# Minibinder Recognition of the Histidine Loop in a Haladaptatus Cupin Domain

The most distinctive residue of this site was a histidine on an exposed loop of the target, close to two further histidines on neighbouring strands. The target was a cupin domain-containing protein from Haladaptatus; the binder was a 65-residue minibinder. Structures and outcomes alike were computed: effects on binding were predicted by scoring modelled interfaces, and nothing was measured.

Target sequence: MTDPDPVVRRADDIEYEAVGAAEGMEKGVLIGDEQDAPNFAIRRFTLEPGAEVPEHTNEVEHEQYVLEGEYVVGIDGEEYEVEAGDSLLVPAGVVHWYRNESDVPGAFLCAVPNGDDEIRLV

Starting binder sequence: SRAAREKEVRRIVRMSLTALNQGDTRKGNILMGEAFSLANSEELVQTIYDMQQEARENPDFFDIG

Folding the sequences together gives this model.
Amino acid sequence: MTDPDPVVRRADDIEYEAVGAAEGMEKGVLIGDEQDAPNFAIRRFTLEPGAEVPEHTNEVEHEQYVLEGEYVVGIDGEEYEVEAGDSLLVPAGVVHWYRNESDVPGAFLCAVPNGDDEIRLV
Amino acid sequence: SRAAREKEVRRIVRMSLTALNQGDTRKGNILMGEAFSLANSEELVQTIYDMQQEARENPDFFDIG
Repeated sequence: MTDPDPVVRRADDIEYEAVGAAEGMEKGVLIGDEQDAPNFAIRRFTLEPGAEVPEHTNEVEHEQYVLEGEYVVGIDGEEYEVEAGDSLLVPAGVVHWYRNESDVPGAFLCAVPNGDDEIRLV
Repeated sequence: SRAAREKEVRRIVRMSLTALNQGDTRKGNILMGEAFSLANSEELVQTIYDMQQEARENPDFFDIG
């Protein structure tokens, strides 16, 4: 469907679920496929104090905005200390990880394009 | 301690499963071997199997941002 209906979701209606590949991370899909978003999804991720997310890549880029706390992001071999108000770009295929070494919860918005993010077979 | 060992086993398994999911089979297999080597009880071995099964069954398991 190319013309989705307008929608407003209330913060209390977002369901957060733990993400199994990470320690201490939860994901909430704010607007995405269930709302027929045509081009991209916006997700909110939380990082408990002590959270650890292993090195990984994504097939599509991730644009992020830090909402809460402060934590460390590794991107392409460099470490960045980020805090609320910072913005990040993690390009497609670039290795990254997260670690919340503080005693304060962290959180970020993550925008990702729709479409085929599977590894292409050759 | 037992709790510390379990935490480390889980951490290594997450790293292994993520590597395997992304096609880095050598890294993934080495890490899985390390996880099983550290798992010194039937309970910890079962934990590894349970995590492997969750990864196979949950399509969002690897959606970690």

That loop histidine, His56, met the binder from two sides. Binder Thr18 and Gln22, on helix 1, packed against it, as did Ile64 in the C-terminal tail, while the backbone of Gly65 hydrogen-bonded to target His56, His96 and Tyr98. Around this centre, binder Arg14 paired with target Glu23, binder Asp60 and Asp63 paired with target Lys27, and binder Phe61 lay along target Gly20 and Ala21. The starting design was the first parent.

## Charged contacts of helix 1 and the tail

The first variant carried p.Arg11Gln/p.Arg14Trp/p.Asp63Gln. Scoring these mutations suggested much poorer predicted binding to the target, and the parent was kept. Arg14 had formed a salt bridge with target Glu23 and packed on Ala21 and Ala22; Asp63 had bridged Lys27 and Arg43; Arg11 lay only near Glu52. The variant gave no reliable interface model. All three mutations removed a charge facing an opposite one, a likely cost, though its division among them is unknown.

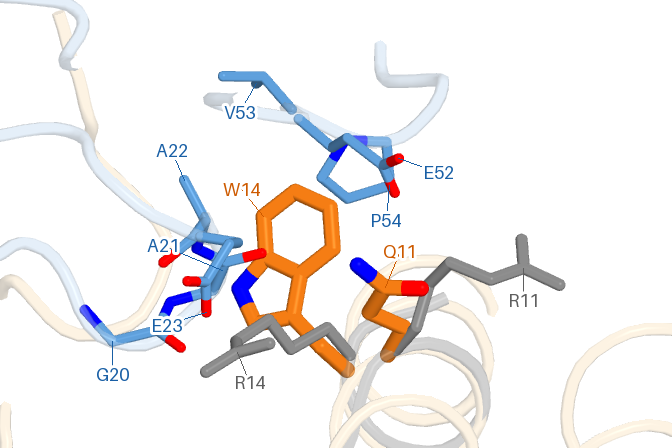
Close-up of p.Arg14Trp and p.Arg11Gln laid onto the earlier design's pose, with the old side chains gray, the new ones orange and target residues including Ala21, Glu23 and Glu52 blue. In every panel, a dashed line is a polar contact in that particular model; the description keeps to bonds found in a majority of the models.

In the next variant, p.Asp60Ala was tested alone. It seemed to diminish predicted affinity, and the parent stayed in place. Asp60, in the tail, had bridged target Lys27; Ala60 merely lay near Glu17 to Gly20. Binder Asp63 also lost its bridge to Arg43, and Ile64 its packing on Val19 and Met25. Loss of the negative charge beside a lysine probably contributed.

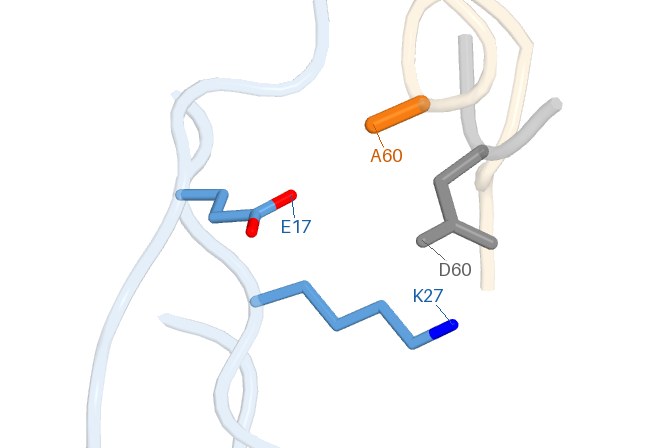
Close-up of p.Asp60Ala with target residues Glu17 and Lys27.

## The C-terminal residue and the helix 1 face

The variant p.Gly65Pro changed the last binder residue. With this mutation in place, the target was predicted to be engaged better than by the parent, which it replaced. Pro65 kept the backbone hydrogen bonds to His56, His96 and Tyr98 and added packing on Met25, Phe45, Tyr98 and Phe108. The salt bridge from binder Asp60 to target Lys27 was lost. The gain probably reflected a nonpolar side chain meeting a largely nonpolar, aromatic patch.

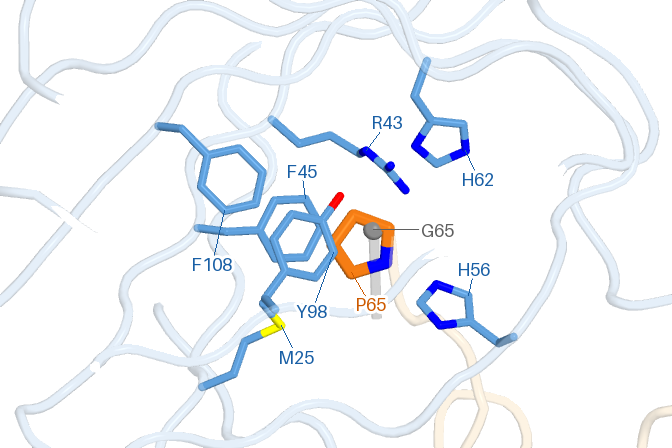
Close-up of p.Gly65Pro with target residues including Met25, Phe45, Tyr98 and Phe108.

The p.Thr18Ile/p.Gln22Glu/p.Asp63Gly variant showed improved predicted binding to the target and became the parent. Ile18 kept the packing on Pro54 and His56 and added Ala21. Glu22 retained the side-chain hydrogen bond to the Thr57 backbone and gained one to the Thr57 side chain. Gly63 gave up the salt bridges to target Lys27 and Arg43, and binder Lys27 lost its bridge to target Glu55. Added nonpolar contact at position 18 may have helped, but the three mutations were not separated.

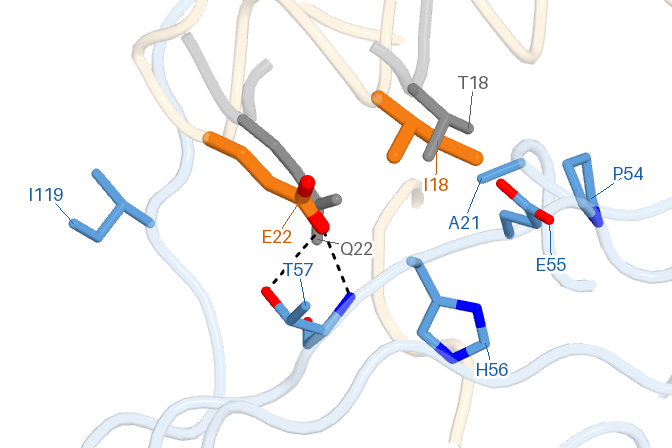
Close-up of p.Thr18Ile and p.Gln22Glu with target residues including Ala21, Pro54, His56 and Thr57.

The following variant combined p.Arg14Lys/p.Glu22Gln/p.Phe62His. Predicted binding after these mutations was far worse than that of the parent, which was retained. Arg14 had by then also hydrogen-bonded through its side chain to the Gly20 and Ala22 backbones; Glu22 held Thr57, and Phe62 lay only near Ala21. No dependable interface was modelled. Lysine keeps the positive charge but offers fewer hydrogen-bonding groups than arginine, which may have mattered.

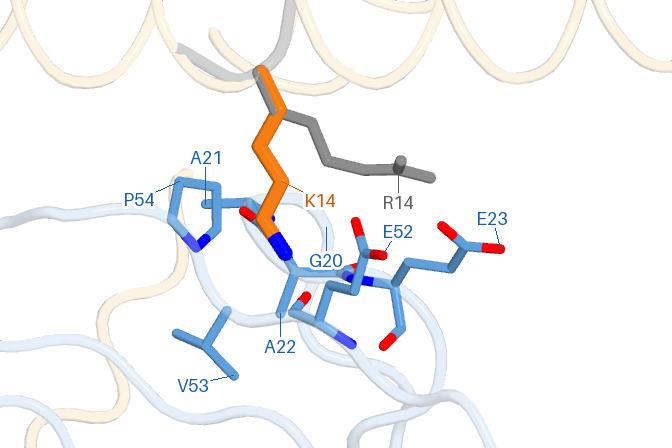
Close-up of p.Arg14Lys laid onto the earlier design's pose, with target residues including Gly20, Ala21, Ala22 and Glu23.

## Tail residues 64 and 65

The variant p.Leu20Gln/p.Ile64Phe/p.Pro65Tyr changed one helix 1 residue and two in the tail. Scoring suggested much poorer predicted binding to the target, so the parent was unchanged. Leu20 had no steady target contact. Ile64 had packed on Val19, Ala21, Val53 and His56, and Pro65 on the aromatic patch. The model left the new contacts unresolved; the larger side chains at 64 and 65 may have fitted poorly.

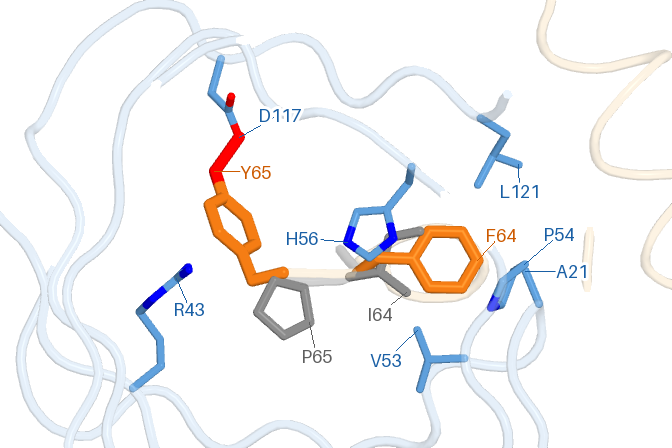
Close-up of p.Pro65Tyr and p.Ile64Phe with target residues including Ala21, Arg43, Val53 and His56.

The next variant carried p.Arg56Phe/p.Ile64Leu/p.Pro65Gln. Together these seemed to diminish predicted affinity strongly, and the parent was kept. Position 56, on helix 3, made no steady contact before or after. Leu64 still packed on Val19, Val53 and His56 but lost Ala21 and the backbone hydrogen bond to target Asn58. Gln65 bonded to the Thr57 backbone and left the patch of Met25, Phe45, Tyr98 and Phe108. A polar side chain was probably a poor substitute for proline there.

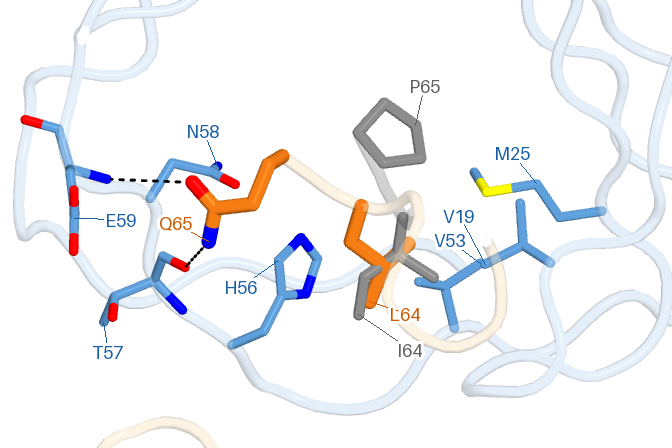
Close-up of p.Pro65Gln and p.Ile64Leu, with the old binder laid onto the new pose and target residues including Met25, His56, Thr57 and Asn58.

## The helix 1 face and Phe61

The variant p.Ile18Val/p.Glu22Ala/p.Phe62Ile returned to helix 1 and the tail. With these mutations in place, the target was predicted to be engaged far worse than by the parent, which remained. Ile18 had packed on Ala21, Pro54 and His56, and Glu22 had hydrogen-bonded to Thr57. No trustworthy pose emerged. Alanine cannot make the side-chain hydrogen bonds of glutamate, a plausible part of the loss.

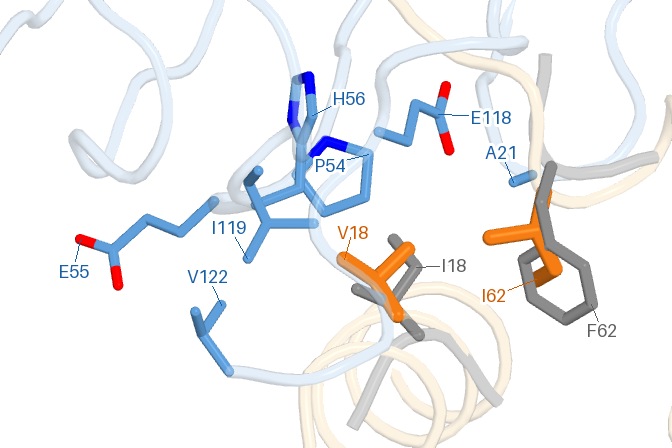
Close-up of p.Ile18Val and p.Phe62Ile with target residues including Ala21, Pro54 and His56.

The p.Leu20Ile/p.Phe61Tyr/p.Pro65Met variant showed essentially unchanged predicted binding to the target, and the parent was retained. Tyr61 kept the packing and backbone pairing of Phe61 at Gly20 and Ala21 and added a side-chain hydrogen bond to the Gly20 backbone. Met65 kept the backbone bonds to His56, His96 and Tyr98 and packed on Met25 and Phe45, but not on Tyr98 or Phe108. The pose shifted, and Ile64 lost Ala21 and Val53. Retained nonpolar character at 65 may have limited the cost.

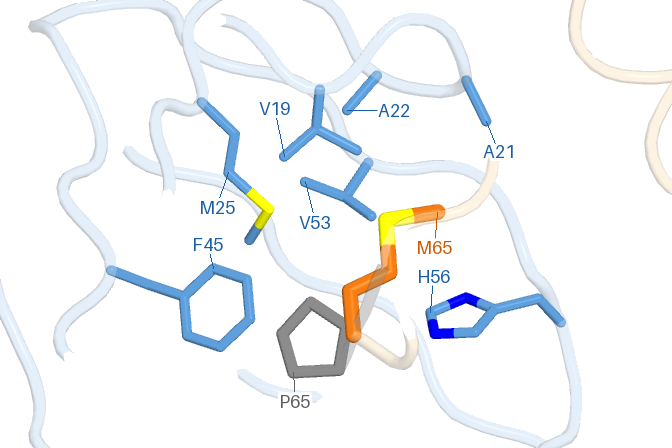
Close-up of p.Pro65Met with target residues including Met25, Phe45, Val53 and His56.

The variant p.Phe61Leu tested that tail position alone. Its predicted binding was far worse than that of the parent, which stayed in place. Phe61 had packed on Gly20 and Ala21 and paired with them through its backbone; for Leu61 no reliable interface was obtained. Loss of the aromatic ring was the likely cause.

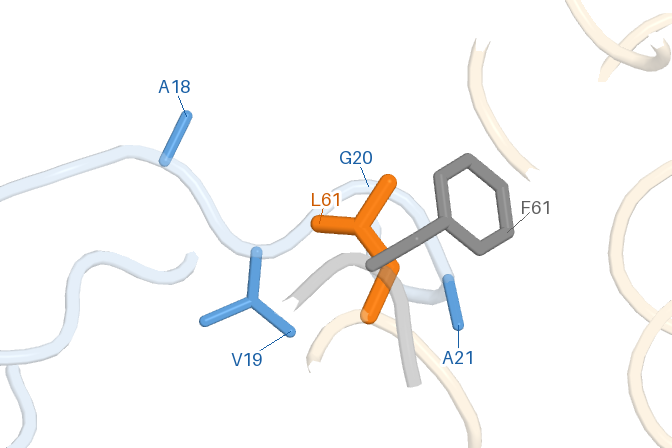
Close-up of p.Phe61Leu laid onto the earlier design's pose, with target residues Ala18, Val19, Gly20 and Ala21.

## The Glu17 edge and the tail

The next variant carried p.Glu54Asp/p.Asp60Ala/p.Ile64Leu. Scoring suggested better predicted binding to the target, and it became the parent. Glu54, on helix 3, had only approached Gly20, and Asp54 made no steady contact. Asp60 no longer bridged Lys27 in this parent but sat close to target Glu17, a like charge; Ala60 packed on Glu17 instead. Leu64 kept Val19, Ala21, His56 and the Asn58 backbone bond while losing Val53. Relief of charge repulsion was a reasonable explanation, though not an isolated one.

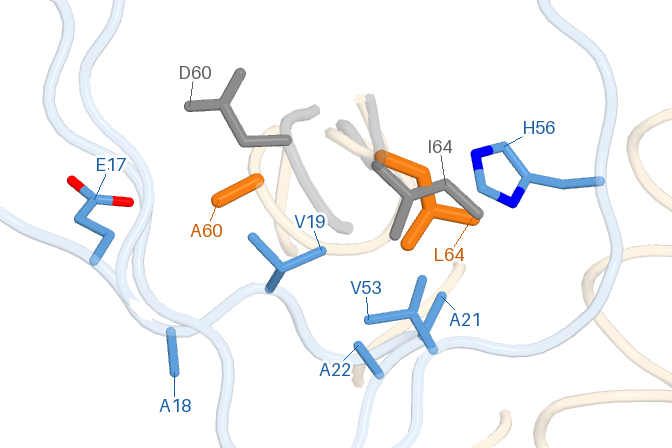
Close-up of p.Ile64Leu and p.Asp60Ala with target residues including Glu17, Val19, Ala21 and His56.

The variant p.Gly63Asp/p.Leu64Met/p.Pro65Gly seemed to diminish predicted affinity strongly, leaving the parent unchanged. Asp63 regained salt bridges to target Lys27 and Arg43, and Gly65 kept all three backbone bonds but lost the packing on the nonpolar patch. Met64 moved its backbone bond from Asn58 to His56. Ile18 also lost Pro54 and His56. The restored charge pairs evidently did not offset the other changes.

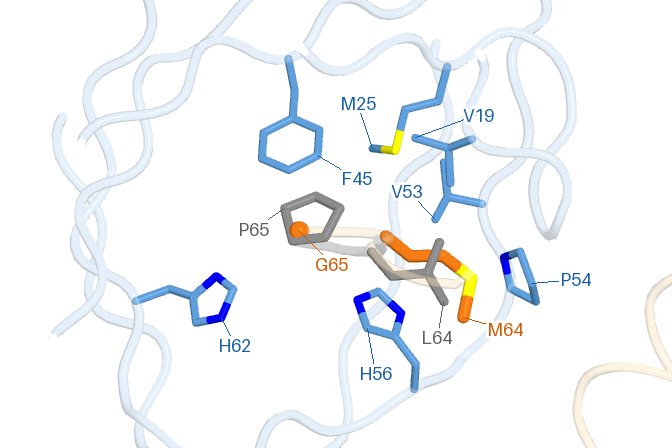
Close-up of p.Pro65Gly and p.Leu64Met with target residues including Met25, Phe45, Pro54 and His56.

With p.Phe61Leu/p.Gly63Met/p.Pro65Leu in place, the target was predicted to be engaged far worse than by the parent, which was kept. The mutations replaced the ring at Gly20 and Ala21, the small residue near Lys27, and the proline on the aromatic patch. No firm pose was modelled. Loss of the ring at 61 probably contributed, as in the single p.Phe61Leu variant.

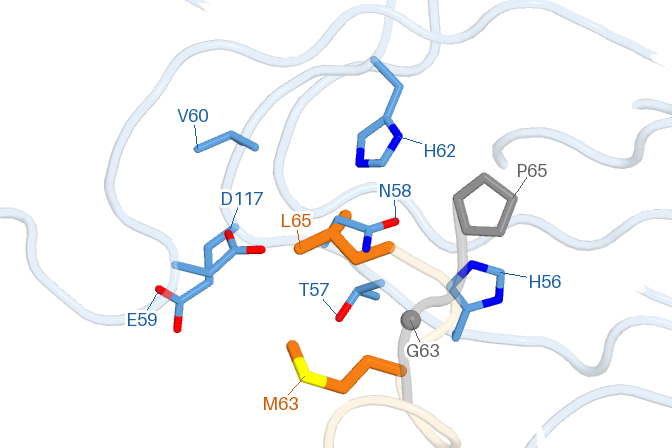
Close-up of p.Pro65Leu and p.Gly63Met laid onto the earlier design's pose, with target residues including His56, Thr57, Asn58 and His62.

The p.Met15Leu/p.Leu64Phe/p.Pro65Gly variant showed greatly reduced predicted binding to the target, and the parent remained. Leu15 gained packing on Pro54, and Phe64 packed on Val19, Ala21, Val53 and His56 but lost the backbone bond to Asn58. Gly65 lost its nonpolar packing and exchanged its three backbone bonds for one to Arg43. Removal of the nonpolar side chain at 65 was one likely cost.

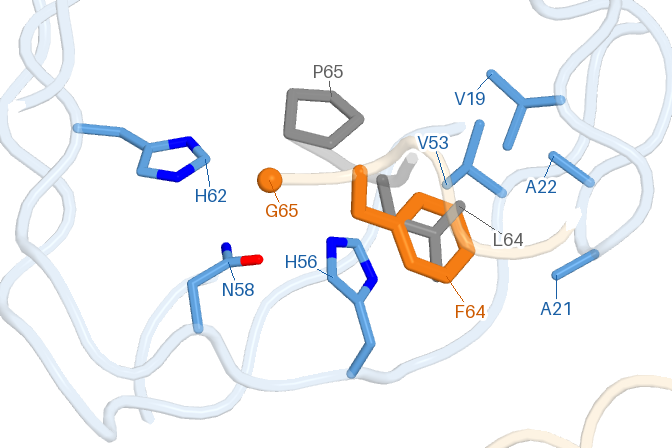
Close-up of p.Leu64Phe and p.Pro65Gly with target residues including Val19, Ala21, Val53 and His56.

Predicted binding after p.Glu22Met/p.Ala60Ser/p.Pro65Gly was far worse than that of the parent, which was retained. Met22 made no steady contact, losing His56 and both hydrogen bonds to Thr57. Ser60 kept its packing on Glu17 and added a hydrogen bond. Gly65 again held only the Arg43 backbone bond. Methionine could not replace glutamate's hydrogen bonds, a probable contributor.

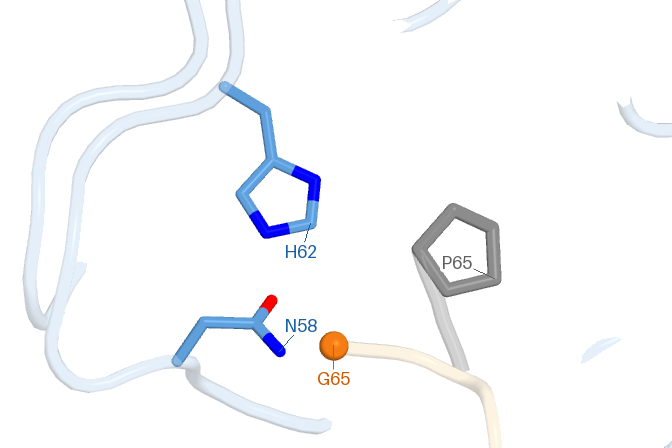
Close-up of p.Pro65Gly, with the old binder laid onto the new pose and target residues Asn58 and His62.

## Single positions around the interface

The variant p.Asn58Gly altered a binder loop residue that lay only near target Glu17. Scoring suggested much poorer predicted binding to the target, and the parent was kept. Ile18 left Pro54 and His56 for Leu121, and Glu22 lost its bond to the Thr57 backbone, while binder Lys7 gained a salt bridge to Glu52. The slight direct contact of Asn58 does not explain so large an effect.

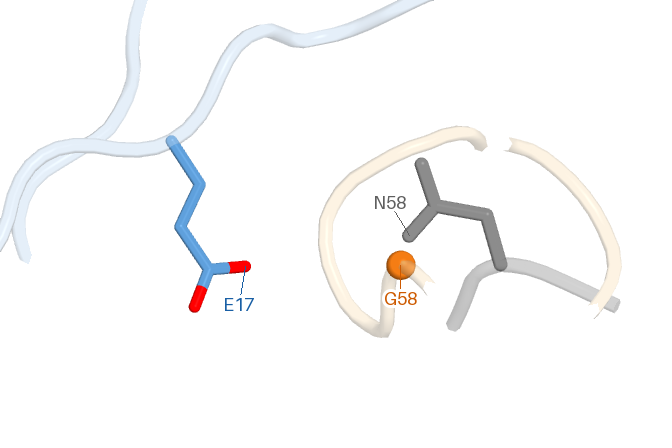
Close-up of p.Asn58Gly with target residue Glu17.

The mutation p.Arg14Asn, tested alone, seemed to diminish predicted affinity strongly, so the parent stood. Asn14 still packed on Ala21 and hydrogen-bonded to Glu23, but the salt bridge and the packing on Ala22 were gone. A shorter, neutral side chain was probably inadequate beside this glutamate.

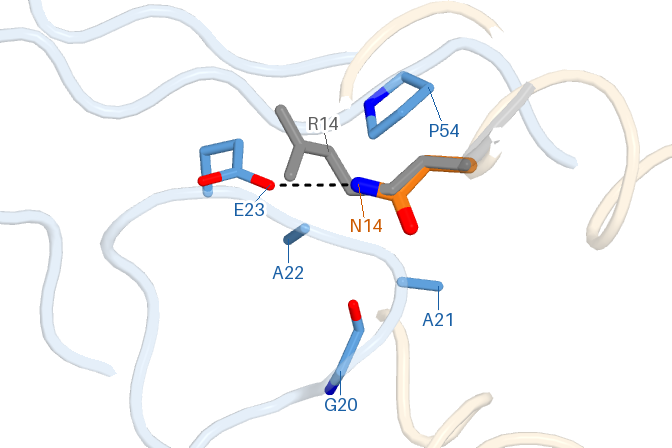
Close-up of p.Arg14Asn with target residues including Ala21, Ala22 and Glu23.

With p.Leu64Phe alone in place, the target was predicted to be engaged far worse than by the parent, which was retained. Phe64 kept the Asn58 backbone bond and touched more of the target, adding Ala22, Val53, Pro54 and Ile119. Yet Ile18 lost His56, and Glu22 lost both bonds to Thr57. The bulkier ring may have displaced these helix 1 contacts.

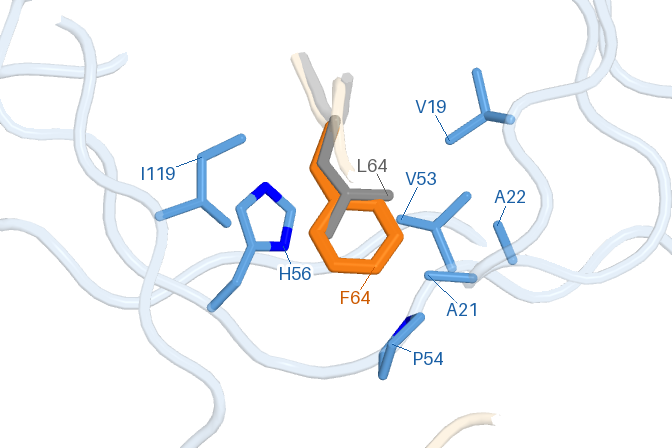
Close-up of p.Leu64Phe with target residues including Val19, Val53, His56 and Ile119.

The p.Glu22Arg/p.Phe61Ile/p.Leu64Met variant showed greatly reduced predicted binding to the target, and the parent was unchanged. The mutations reversed the charge at Thr57, removed the ring at Gly20 and Ala21, and altered the side chain at His56. No convincing pose was returned. Loss of the aromatic ring may again have contributed.

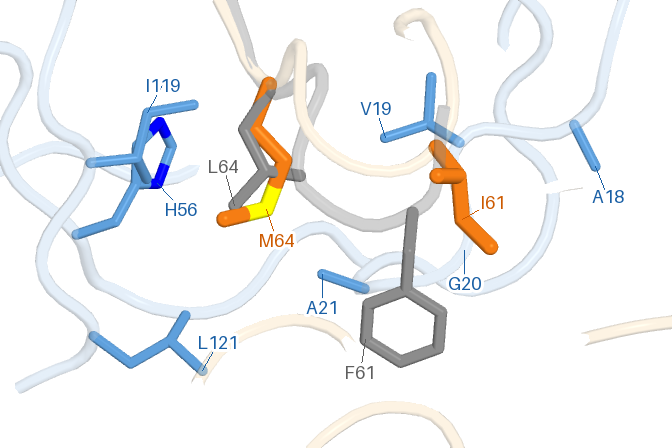
Close-up of p.Leu64Met and p.Phe61Ile with target residues including Gly20, Ala21 and His56.

## The resulting interface

The best design was therefore the p.Glu54Asp/p.Asp60Ala/p.Ile64Leu variant, built on the two earlier improvements. It was predicted to bind far better than the starting design.

Final binder sequence: SRAAREKEVRRIVRMSLIALNEGDTRKGNILMGEAFSLANSEELVQTIYDMQQDARENPAFFGLP

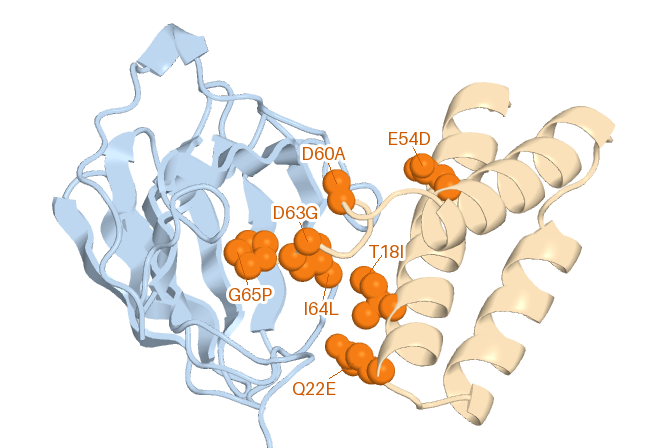
The whole final complex, with the target pale blue, the binder pale orange and the side chains that differ from the start shown as orange spheres.

## What this target wants from a binder

The predictions favor a nonpolar C-terminal residue against Met25, Phe45, Tyr98 and Phe108. Proline gave a gain on its own; methionine was tolerated in combination. Glycine, glutamine, tyrosine and leucine appeared only in losing combinations, so their individual costs remain uncertain.

At position 64, the predictions favor isoleucine or leucine beside Val19, Ala21 and His56. Phenylalanine was costly even alone, despite its wider contact. Position 61 calls for an aromatic residue along Gly20 and Ala21: leucine alone was costly, whereas tyrosine was tolerated in combination.

On helix 1, arginine at 14 suits Glu23, and asparagine alone was a poor replacement. Isoleucine at 18 and glutamate at 22 suit Pro54, His56 and Thr57, although neither was tested singly. Binder Asn58 is best left alone, for reasons the contacts do not reveal.

Charge at the tail depends on context. Asp60 was useful while it paired with target Lys27, but alanine accompanied a gain once the aspartate lay near Glu17. Glycine at 63 belonged to a favorable combination, and restoring aspartate there, with other mutations, did not help. The predictions therefore favor checking which target charge a tail residue actually faces before adding or removing an acid.